Mutating an antibody against an ArsR-type protein

The target is an HTH arsR-type domain-containing protein from unclassified Chloroflexota, possibly just one domain of it.

Target sequence: MSTDEVIERYRAHADICKVLTDPKRLMVLDALRGGERSVGELAAALGIMLPNASQHLAVLRSAGLVDGRRVGTSVLYRLAEPGIVEACDIIHAIVERRLEARPPIPVASAAAPADPVTTAISEVTAS

Starting antibody Fv, with heavy and light chains each numbered sequentially: VH: EVQLQQSGAELVRPGALVKLSCKASGFRYLKAHMHWVKQRPEQGLEWIGWIKRFNNLTIYDPRFRGKASITADTSSNTAYLQLSSLTSEDAAVYYCATRDTPLGGYLYYWGQGTTLTVSA VL: DIQMTQSPSSLFASLGGKVTITCKASQDIRNYLAWFQHKPGKGPRLLIHYASKLQPGIPSRFSGSGSGRDYSFSISNLEPEDIATYYCLQSFQGYTFGGGTKLEIK

In silico complex, binder last:
Amino acid sequence: MSTDEVIERYRAHADICKVLTDPKRLMVLDALRGGERSVGELAAALGIMLPNASQHLAVLRSAGLVDGRRVGTSVLYRLAEPGIVEACDIIHAIVERRLEARPPIPVASAAAPADPVTTAISEVTAS
Amino acid sequence: EVQLQQSGAELVRPGALVKLSCKASGFRYLKAHMHWVKQRPEQGLEWIGWIKRFNNLTIYDPRFRGKASITADTSSNTAYLQLSSLTSEDAAVYYCATRDTPLGGYLYYWGQGTTLTVSA
Amino acid sequence: DIQMTQSPSSLFASLGGKVTITCKASQDIRNYLAWFQHKPGKGPRLLIHYASKLQPGIPSRFSGSGSGRDYSFSISNLEPEDIATYYCLQSFQGYTFGGGTKLEIK
Repeated sequence: MSTDEVIERYRAHADICKVLTDPKRLMVLDALRGGERSVGELAAALGIMLPNASQHLAVLRSAGLVDGRRVGTSVLYRLAEPGIVEACDIIHAIVERRLEARPPIPVASAAAPADPVTTAISEVTAS
Repeated sequence: EVQLQQSGAELVRPGALVKLSCKASGFRYLKAHMHWVKQRPEQGLEWIGWIKRFNNLTIYDPRFRGKASITADTSSNTAYLQLSSLTSEDAAVYYCATRDTPLGGYLYYWGQGTTLTVSA
Repeated sequence: DIQMTQSPSSLFASLGGKVTITCKASQDIRNYLAWFQHKPGKGPRLLIHYASKLQPGIPSRFSGSGSGRDYSFSISNLEPEDIATYYCLQSFQGYTFGGGTKLEIK
């Protein structure tokens, strides 16, 4: 395989990753895990506006990550690549592991004047 | 390690409502989906639905919409399956199932099952 | 909805023998298929995922194969503890179990 062919394969991979950089698109993918859904069902389940859900589905469909099929006057969406949610689960497990390793944030609630502070995990665990 | 402990056997009358529970211990993956599965001898295993405890998102198989309601209490690490308008068709063993890591297969951990009997 | 047709519904076999169970899907499920063992009084046990990948700790005498719509599961060198009901599960679109196969050993 040529260097150009290798780079093109990584470019195709990167293009899929760009689609995954939006939290709402990640939530749409997760909600389709249970089967086909209309845009209205997805918008309601995720608490987002219908045009917003439609825009995210269009991006996902253009990237080949969801399919739509017309049923009467509605379009039902489904995962075209169920493996994508498996990949996202691995990434989310990394995120969850990092969050569990952080000490509790000492910043007071909105009822008290406090600066938001991001605490480095390793610097807190002297034990 | 994850352990799933389900509530004890239930004997109920037709038309009643029942709420079954599944308590998880050792659960490390907050985004894991908790599944419910129905088992009848002649019908085998049937997937009912799942709940994602992180955001309470629920999805049901169409055959169980209106029959089943899945909820969770994150403070007690417990998921619930509520069955309404019970008939003899609902008499079954009910299982909860999940996974603790995305690297494992789906439905890797199972509860022991709860037997539901519906009798007049 | 994806339909799963599992065959046979029951089997009798001898210790040390081999059995094969099949599942046919109503559409291509692209290897999103798992196999479970179920014994009375316990929850099902996941044996194989993604058509052919053994779970950790599962003996190699269990195997799975297939693609598209047609999948097979085999147990070789049958042992008494293999008496159980076996199910396939598709997870390509929703979740659908096969009808199950009850294995008895003479």

All structures and binding effects here are computed, and only experiments could confirm them.

Step 1. With heavy L57M and P102Y, the antibody is predicted to associate far less readily than the starting design. Heavy Leu57 in CDR-H2 originally rests on target Ala31, while heavy Pro102 in CDR-H3 lies against Asp89, Ile90 and Ala93 on a target helix. The variant cannot be placed reliably. A bulky tyrosine may suit that surface poorly, but the two mutations cannot be separated here.

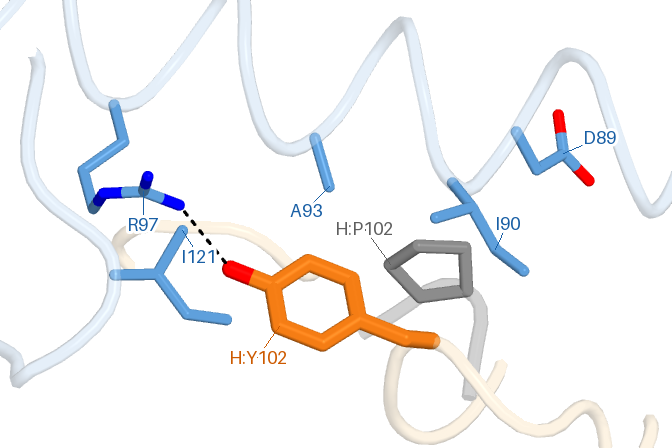
Heavy P102Y near target Asp89, Ile90 and Ala93, with the old side chain gray, the new one orange and target residues blue. Dashes in these pictures mark polar contacts in a single prediction; a bond that most other predictions lack is treated as absent in the text.

Step 2. The heavy H33D and P102M variant probably binds less strongly than the starting design, according to the prediction. Heavy His33 in CDR-H1 hydrogen-bonds to target Asp30 and Arg33, and heavy Pro102 meets the helix. No dependable arrangement emerges for the variant. Aspartate could be repelled by target Asp30, and methionine gives up proline's backbone restraint.

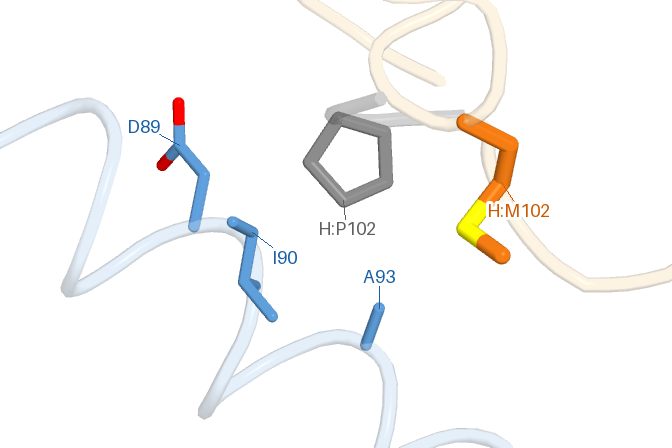
Heavy P102M overlaid on the earlier pose, beside target Asp89, Ile90 and Ala93.

Step 3. Heavy Y29P and light G94D together lower affinity sharply in silico. Heavy Tyr29 in CDR-H1 only grazes target Asp89 and His92, and light Gly94 in CDR-L3 brushes the target's Arg33–Gly35 loop. Such faint contacts explain little, and the variant's position is uncertain. Adding a proline or removing a glycine might distort the antibody's loops.

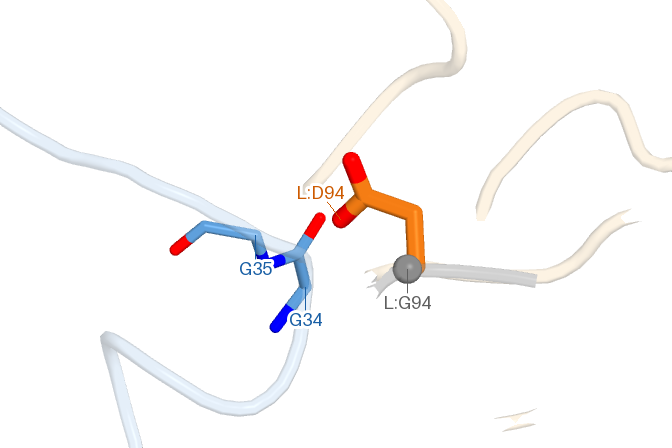
Light G94D overlaid on the earlier pose, beside target Gly34 and Gly35.

Step 4. Combining heavy L30T and L57M with light Q93N gives a variant expected to associate more readily than the starting design. Heavy Thr30 hydrogen-bonds to target Glu96, where leucine had no lasting contact, and flexible heavy Met57 reaches target Asp30 as well as Ala31. Light Asn93 leans on target Arg78, giving up glutamine's hydrogen bond there and its contact with Glu36. As the antibody shifts, heavy Tyr29 meets target Ala93 and heavy Tyr106 loses its hydrogen bond to target Glu86. All three mutations carry forward in the best design so far. Since Met57 is acceptable here, P102Y becomes the likelier problem in step 1.

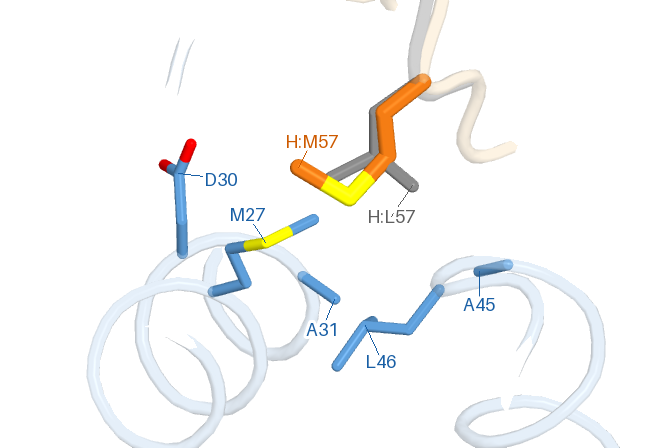
Heavy L57M near target Asp30, Ala31 and Ala45, with the old binder overlaid on the new pose.

Step 5. The heavy M57H, I59N and P102H variant probably binds much less strongly than the best design so far, as modelled. Heavy Met57 covers target Asp30 and Ala31, heavy Ile59 in CDR-H2 touches target Ala31, Gly34 and Arg37, and heavy Pro102 sits on the helix. All three become polar, and no convincing complex forms. Lost nonpolar packing is a plausible cause.

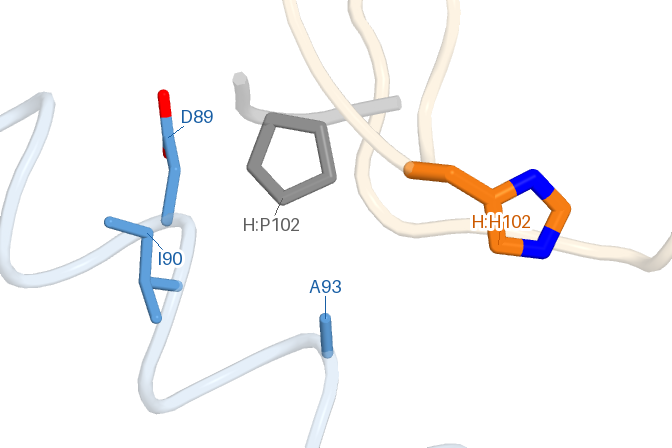
Heavy P102H overlaid on the earlier pose, beside target Asp89, Ile90 and Ala93.

Step 6. In silico, heavy W50Y and Y106W leave affinity far below the best design so far. Heavy Trp50 in CDR-H2 spans target Asp30, Ala31 and Arg33, whereas heavy Tyr106 in CDR-H3 only skims target Arg33, Glu86 and Asp89. The variant has no trustworthy placement. Tyrosine may be too small to replace the broad indole at heavy 50, or tryptophan may crowd heavy 106.

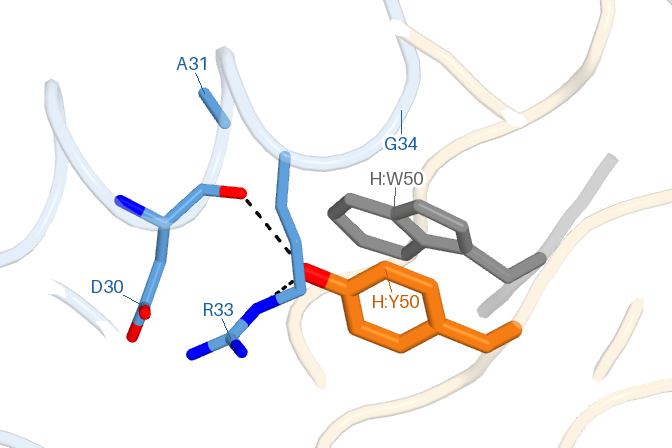
Heavy W50Y with target Asp30, Ala31, Arg33 and Gly34.

Step 7. With heavy K31R plus light Y32P and Y95R, the antibody is predicted to associate much less readily. Heavy Lys31 touches target His92 and pairs with Glu96. Light Tyr32 in CDR-L1 rests on target Pro82 and hydrogen-bonds to the Gly83 backbone, while light Tyr95 grazes target Arg33 and Gly34. The new complex is uncertain. K31R preserves charge, so stronger suspects are the lost aromatic ring at light 32 and a new positive charge near target Arg33.

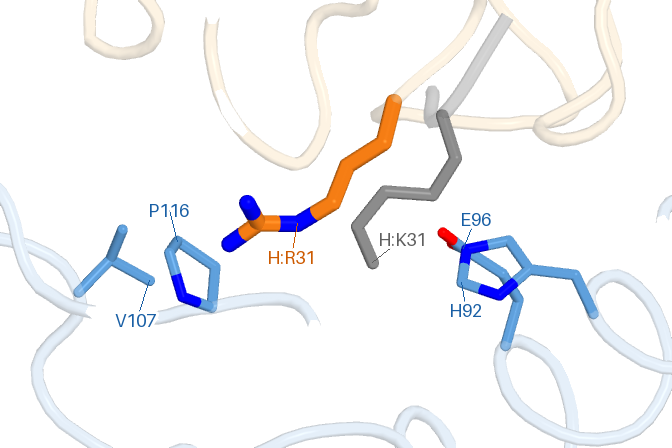
Heavy K31R overlaid on the earlier pose, near target His92 and Glu96.

Step 8. The heavy H33Y, K52L and M57L variant probably binds less strongly, the modelling suggests. All three weaken ties to target Asp30: heavy Tyr33 hydrogen-bonds to target Arg33 instead, heavy Leu52 touches Asp30 without lysine's salt bridge, and heavy Leu57 meets only target Ala31 and Ala45. The antibody moves, pulling heavy Trp47 off target Gly34 and heavy Trp50 off Asp30 and Ala31. Heavy Lys31 gains salt bridges to target Asp30 and Asp89 but approaches the like-charged Arg33, apparently a poor trade overall.

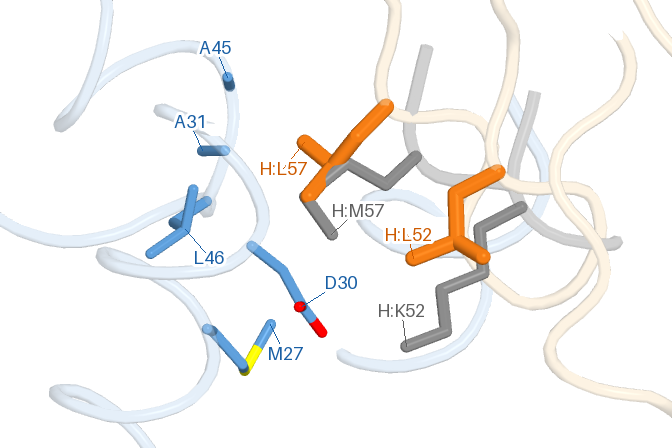
Heavy M57L and K52L near target Met27, Asp30, Ala31 and Ala45.

Step 9. Heavy Y29F and Y106R, together with light R30L, cause a large drop in computed affinity. Beforehand, heavy Tyr29 touches target Ala93, heavy Tyr106 skims target Arg33, Glu86 and Asp89, and light Arg30 in CDR-L1 binds the target's Ala80 backbone and Glu81. The variant finds no reliable position. Heavy Arg106 might be repelled by target Arg33, but the cause is unresolved.

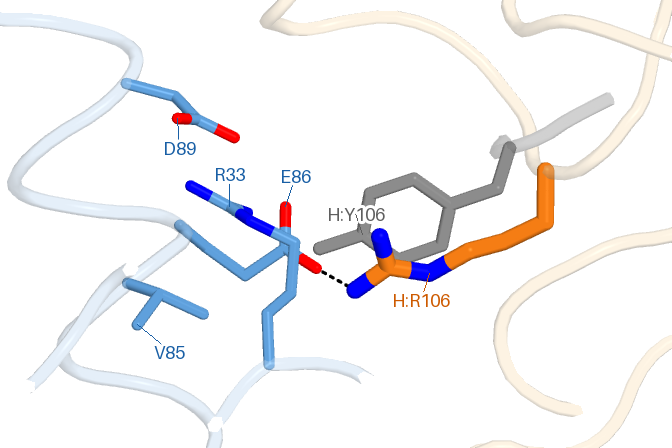
Heavy Y106R with target Arg33, Val85, Glu86 and Asp89.

Step 10. The heavy L103R and light F92P variant is expected to associate more readily than the best design so far. In CDR-L3, light Phe92 touches only target Pro82. Proline there reaches target Arg33, Pro82 and Val85 and makes a backbone hydrogen bond with Gly34, perhaps because its compact ring allows a closer approach. Heavy Arg103 loses leucine's contact with target Ile90 and has no stable partner yet. In the shifted complex, heavy Trp50 and light Asn93 hydrogen-bond to the backbones of target Arg33 and Leu79, respectively, while heavy Lys31, Ile59 and Pro102 each shed a contact. The contacts point to proline, though neither mutation is tested alone. Both are kept.

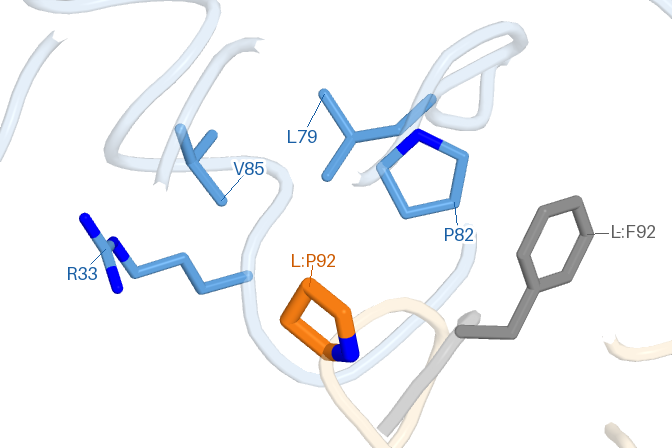
Light F92P among target Arg33, Leu79, Pro82 and Val85, with the old binder overlaid on the new pose.

Step 11. The heavy T101P and P102L variant probably binds less strongly, by this prediction. Heavy Thr101 rests on target Asp89, but after the antibody shifts, proline there only brushes Asp89, Ile90 and Ala93. Heavy Leu102 loses even the faint contact its predecessor makes with target Ile90. Moving the proline by one position may reshape CDR-H3 unfavorably.

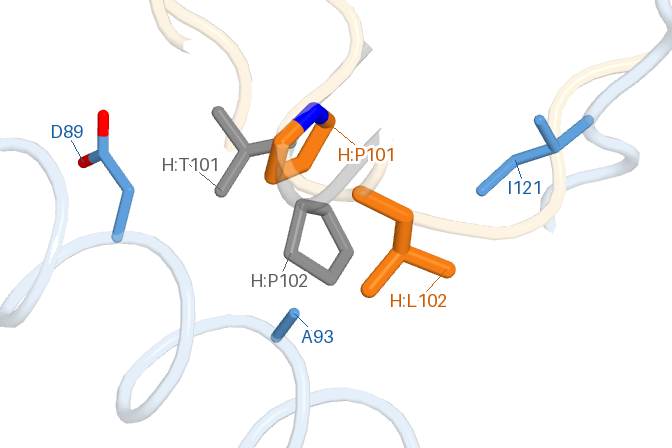
Heavy T101P and P102L near target Asp89 and Ala93, with the old binder overlaid on the new pose.

Step 12. With heavy F54L and G105D, affinity improves in silico over the best design so far. Heavy 54 in CDR-H2 loses its contact with target His92, and heavy 105 in CDR-H3 has no consistent partner before or after, so direct contacts do not explain the gain. Elsewhere, heavy Met57 reaches target Ala45 and heavy Pro102 regains target Asp89, although light Asp1 nears the like-charged target Glu36. The effect may be indirect. Both mutations carry forward.

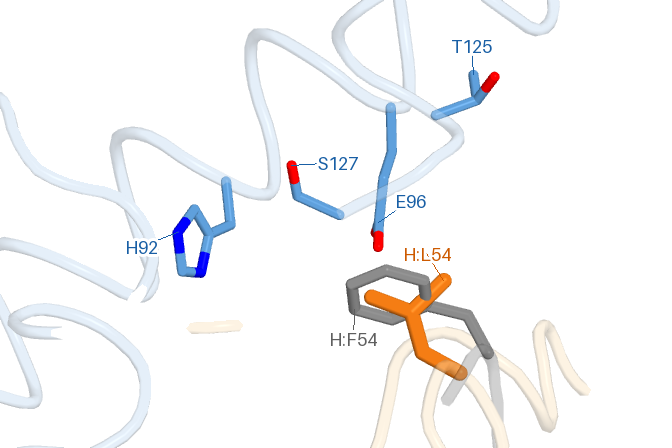
Heavy F54L near target His92 and Glu96.

Step 13. Heavy L54F and I59R with light Y32F give a variant predicted to associate less readily. Heavy 54 stays clear of the target. Heavy Arg59 swaps isoleucine's packing against target Ala31 for hydrogen bonds to the Ala31, Arg33, Gly34 and Gly35 backbones, but sits beside positively charged target Arg37. Light Phe32 touches target Pro82 and Gly83 without tyrosine's hydrogen bond, and heavy Met57 leaves target Asp30 and Ala45. The new bonds seemingly cannot offset these costs.

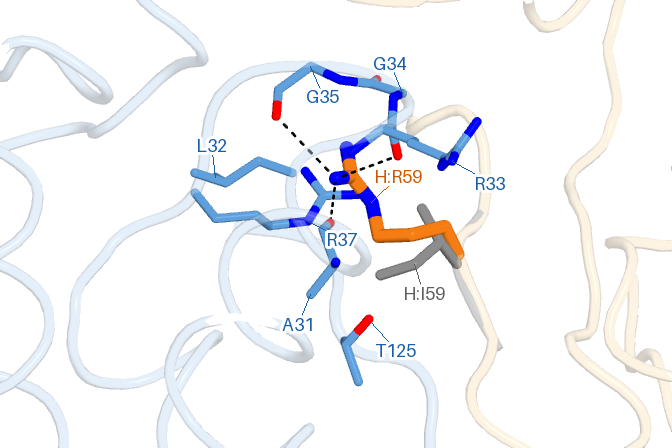
Heavy I59R beside target Ala31, Arg33, Gly34, Gly35 and Arg37, with the old binder overlaid on the new pose.

Step 14. The heavy Y106S and light R30E variant probably binds about as strongly as the best design so far, as computed, and is not adopted. Serine drops heavy Tyr106's marginal contacts with target Arg33 and Val85. Light Glu30 loses the bond to target Ala80 and turns the Glu81 salt bridge into a pairing of like charges. Heavy Tyr29 gains target Glu96, while heavy Pro102 loses target Asp89 and Ala93. That salt bridge appears less important than it looks.

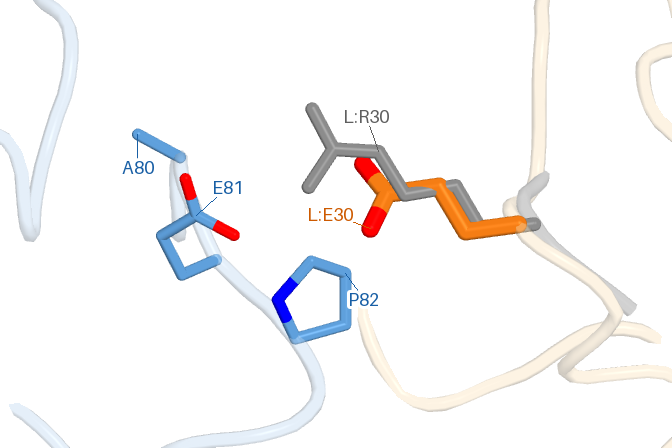
Light R30E beside target Ala80, Glu81 and Pro82.

Step 15. In silico, heavy N55M and I59W reduce affinity greatly. Heavy 55 in CDR-H2 goes from grazing target Met27 to resting on His92, and heavy Trp59 covers target Asp30 as well as Ala31. Meanwhile, heavy Met57 loses both of those residues, and heavy Trp50 loses its hydrogen bond to the target's Arg33 backbone. The large new ring may be displacing its neighbors.

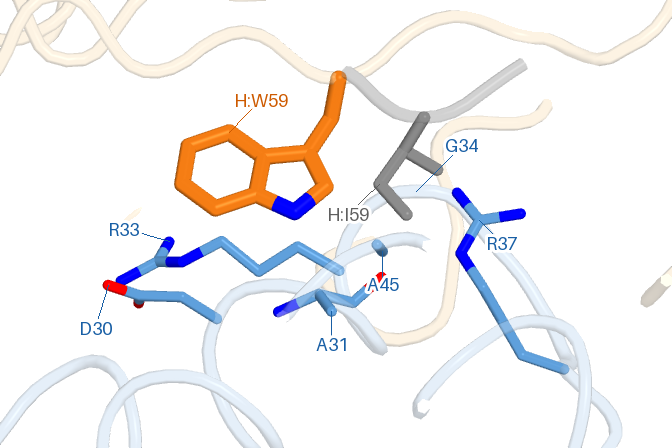
Heavy I59W near target Asp30, Ala31, Arg33 and Gly34.

Step 16. The heavy T101P and Y108A variant is expected to associate about as readily as the best design so far, which stays unchanged. Neither CDR-H3 position holds a steady contact before or after, though light Pro92 slips off target Val85. Tolerance of T101P here hints that P102L was the costlier mutation in step 11, although the backgrounds differ.

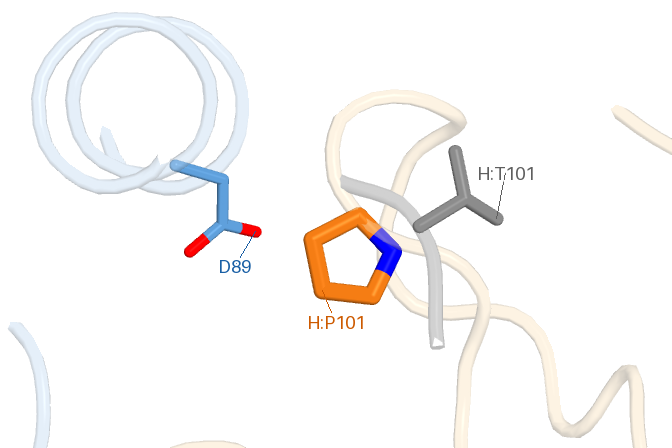
Heavy T101P near target Asp89.

The overall best design comes from step 12 and carries heavy L30T, F54L, L57M, L103R and G105D, plus light F92P and Q93N. It is predicted to bind far better than the start, with a confidently modelled interface.

Final sequence: VH: EVQLQQSGAELVRPGALVKLSCKASGFRYTKAHMHWVKQRPEQGLEWIGWIKRLNNMTIYDPRFRGKASITADTSSNTAYLQLSSLTSEDAAVYYCATRDTPRGDYLYYWGQGTTLTVSA VL: DIQMTQSPSSLFASLGGKVTITCKASQDIRNYLAWFQHKPGKGPRLLIHYASKLQPGIPSRFSGSGSGRDYSFSISNLEPEDIATYYCLQSPNGYTFGGGTKLEIK

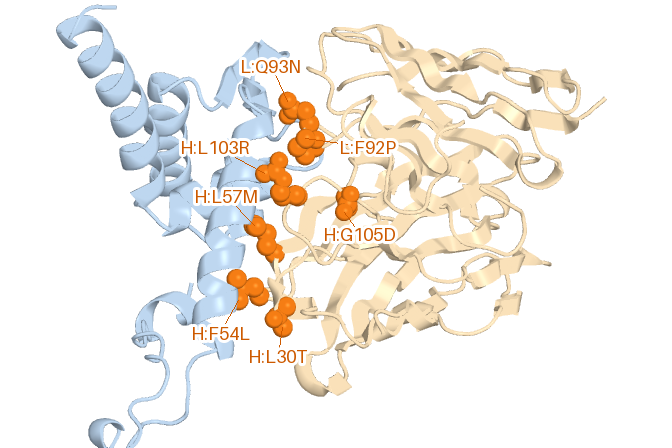
The final complex, with the target pale blue, the binder pale orange and side chains that differ from the start as orange spheres.

The predictions favor a close fit around target Asp30 through Gly34. Heavy His33 and Lys52 supply a hydrogen bond and a positive charge for Asp30, while heavy Trp50, flexible Met57 and modestly sized Ile59 cover Ala31. Compact light Pro92 links this region to target Pro82 and Val85. Light Tyr32 and Asn93 provide hydrogen bonds to the target's Gly83 and Leu79 backbones.

Along the acidic target helix, the predictions favor proline at heavy 102, flanked by positive side chains. In the final model, heavy Arg103, Arg99 and Arg28 pair with target Glu86, Asp89 and Glu100, respectively. Light 30 and heavy 101, 106 and 108 tolerate some substitutions.

Because mutations always come in groups, the cautions are inferences. The predictions argue against replacing heavy Pro102 or Ile59, shrinking heavy Trp50, loosening the hold on target Asp30, and adding positive charge beside target Arg33 or Arg37.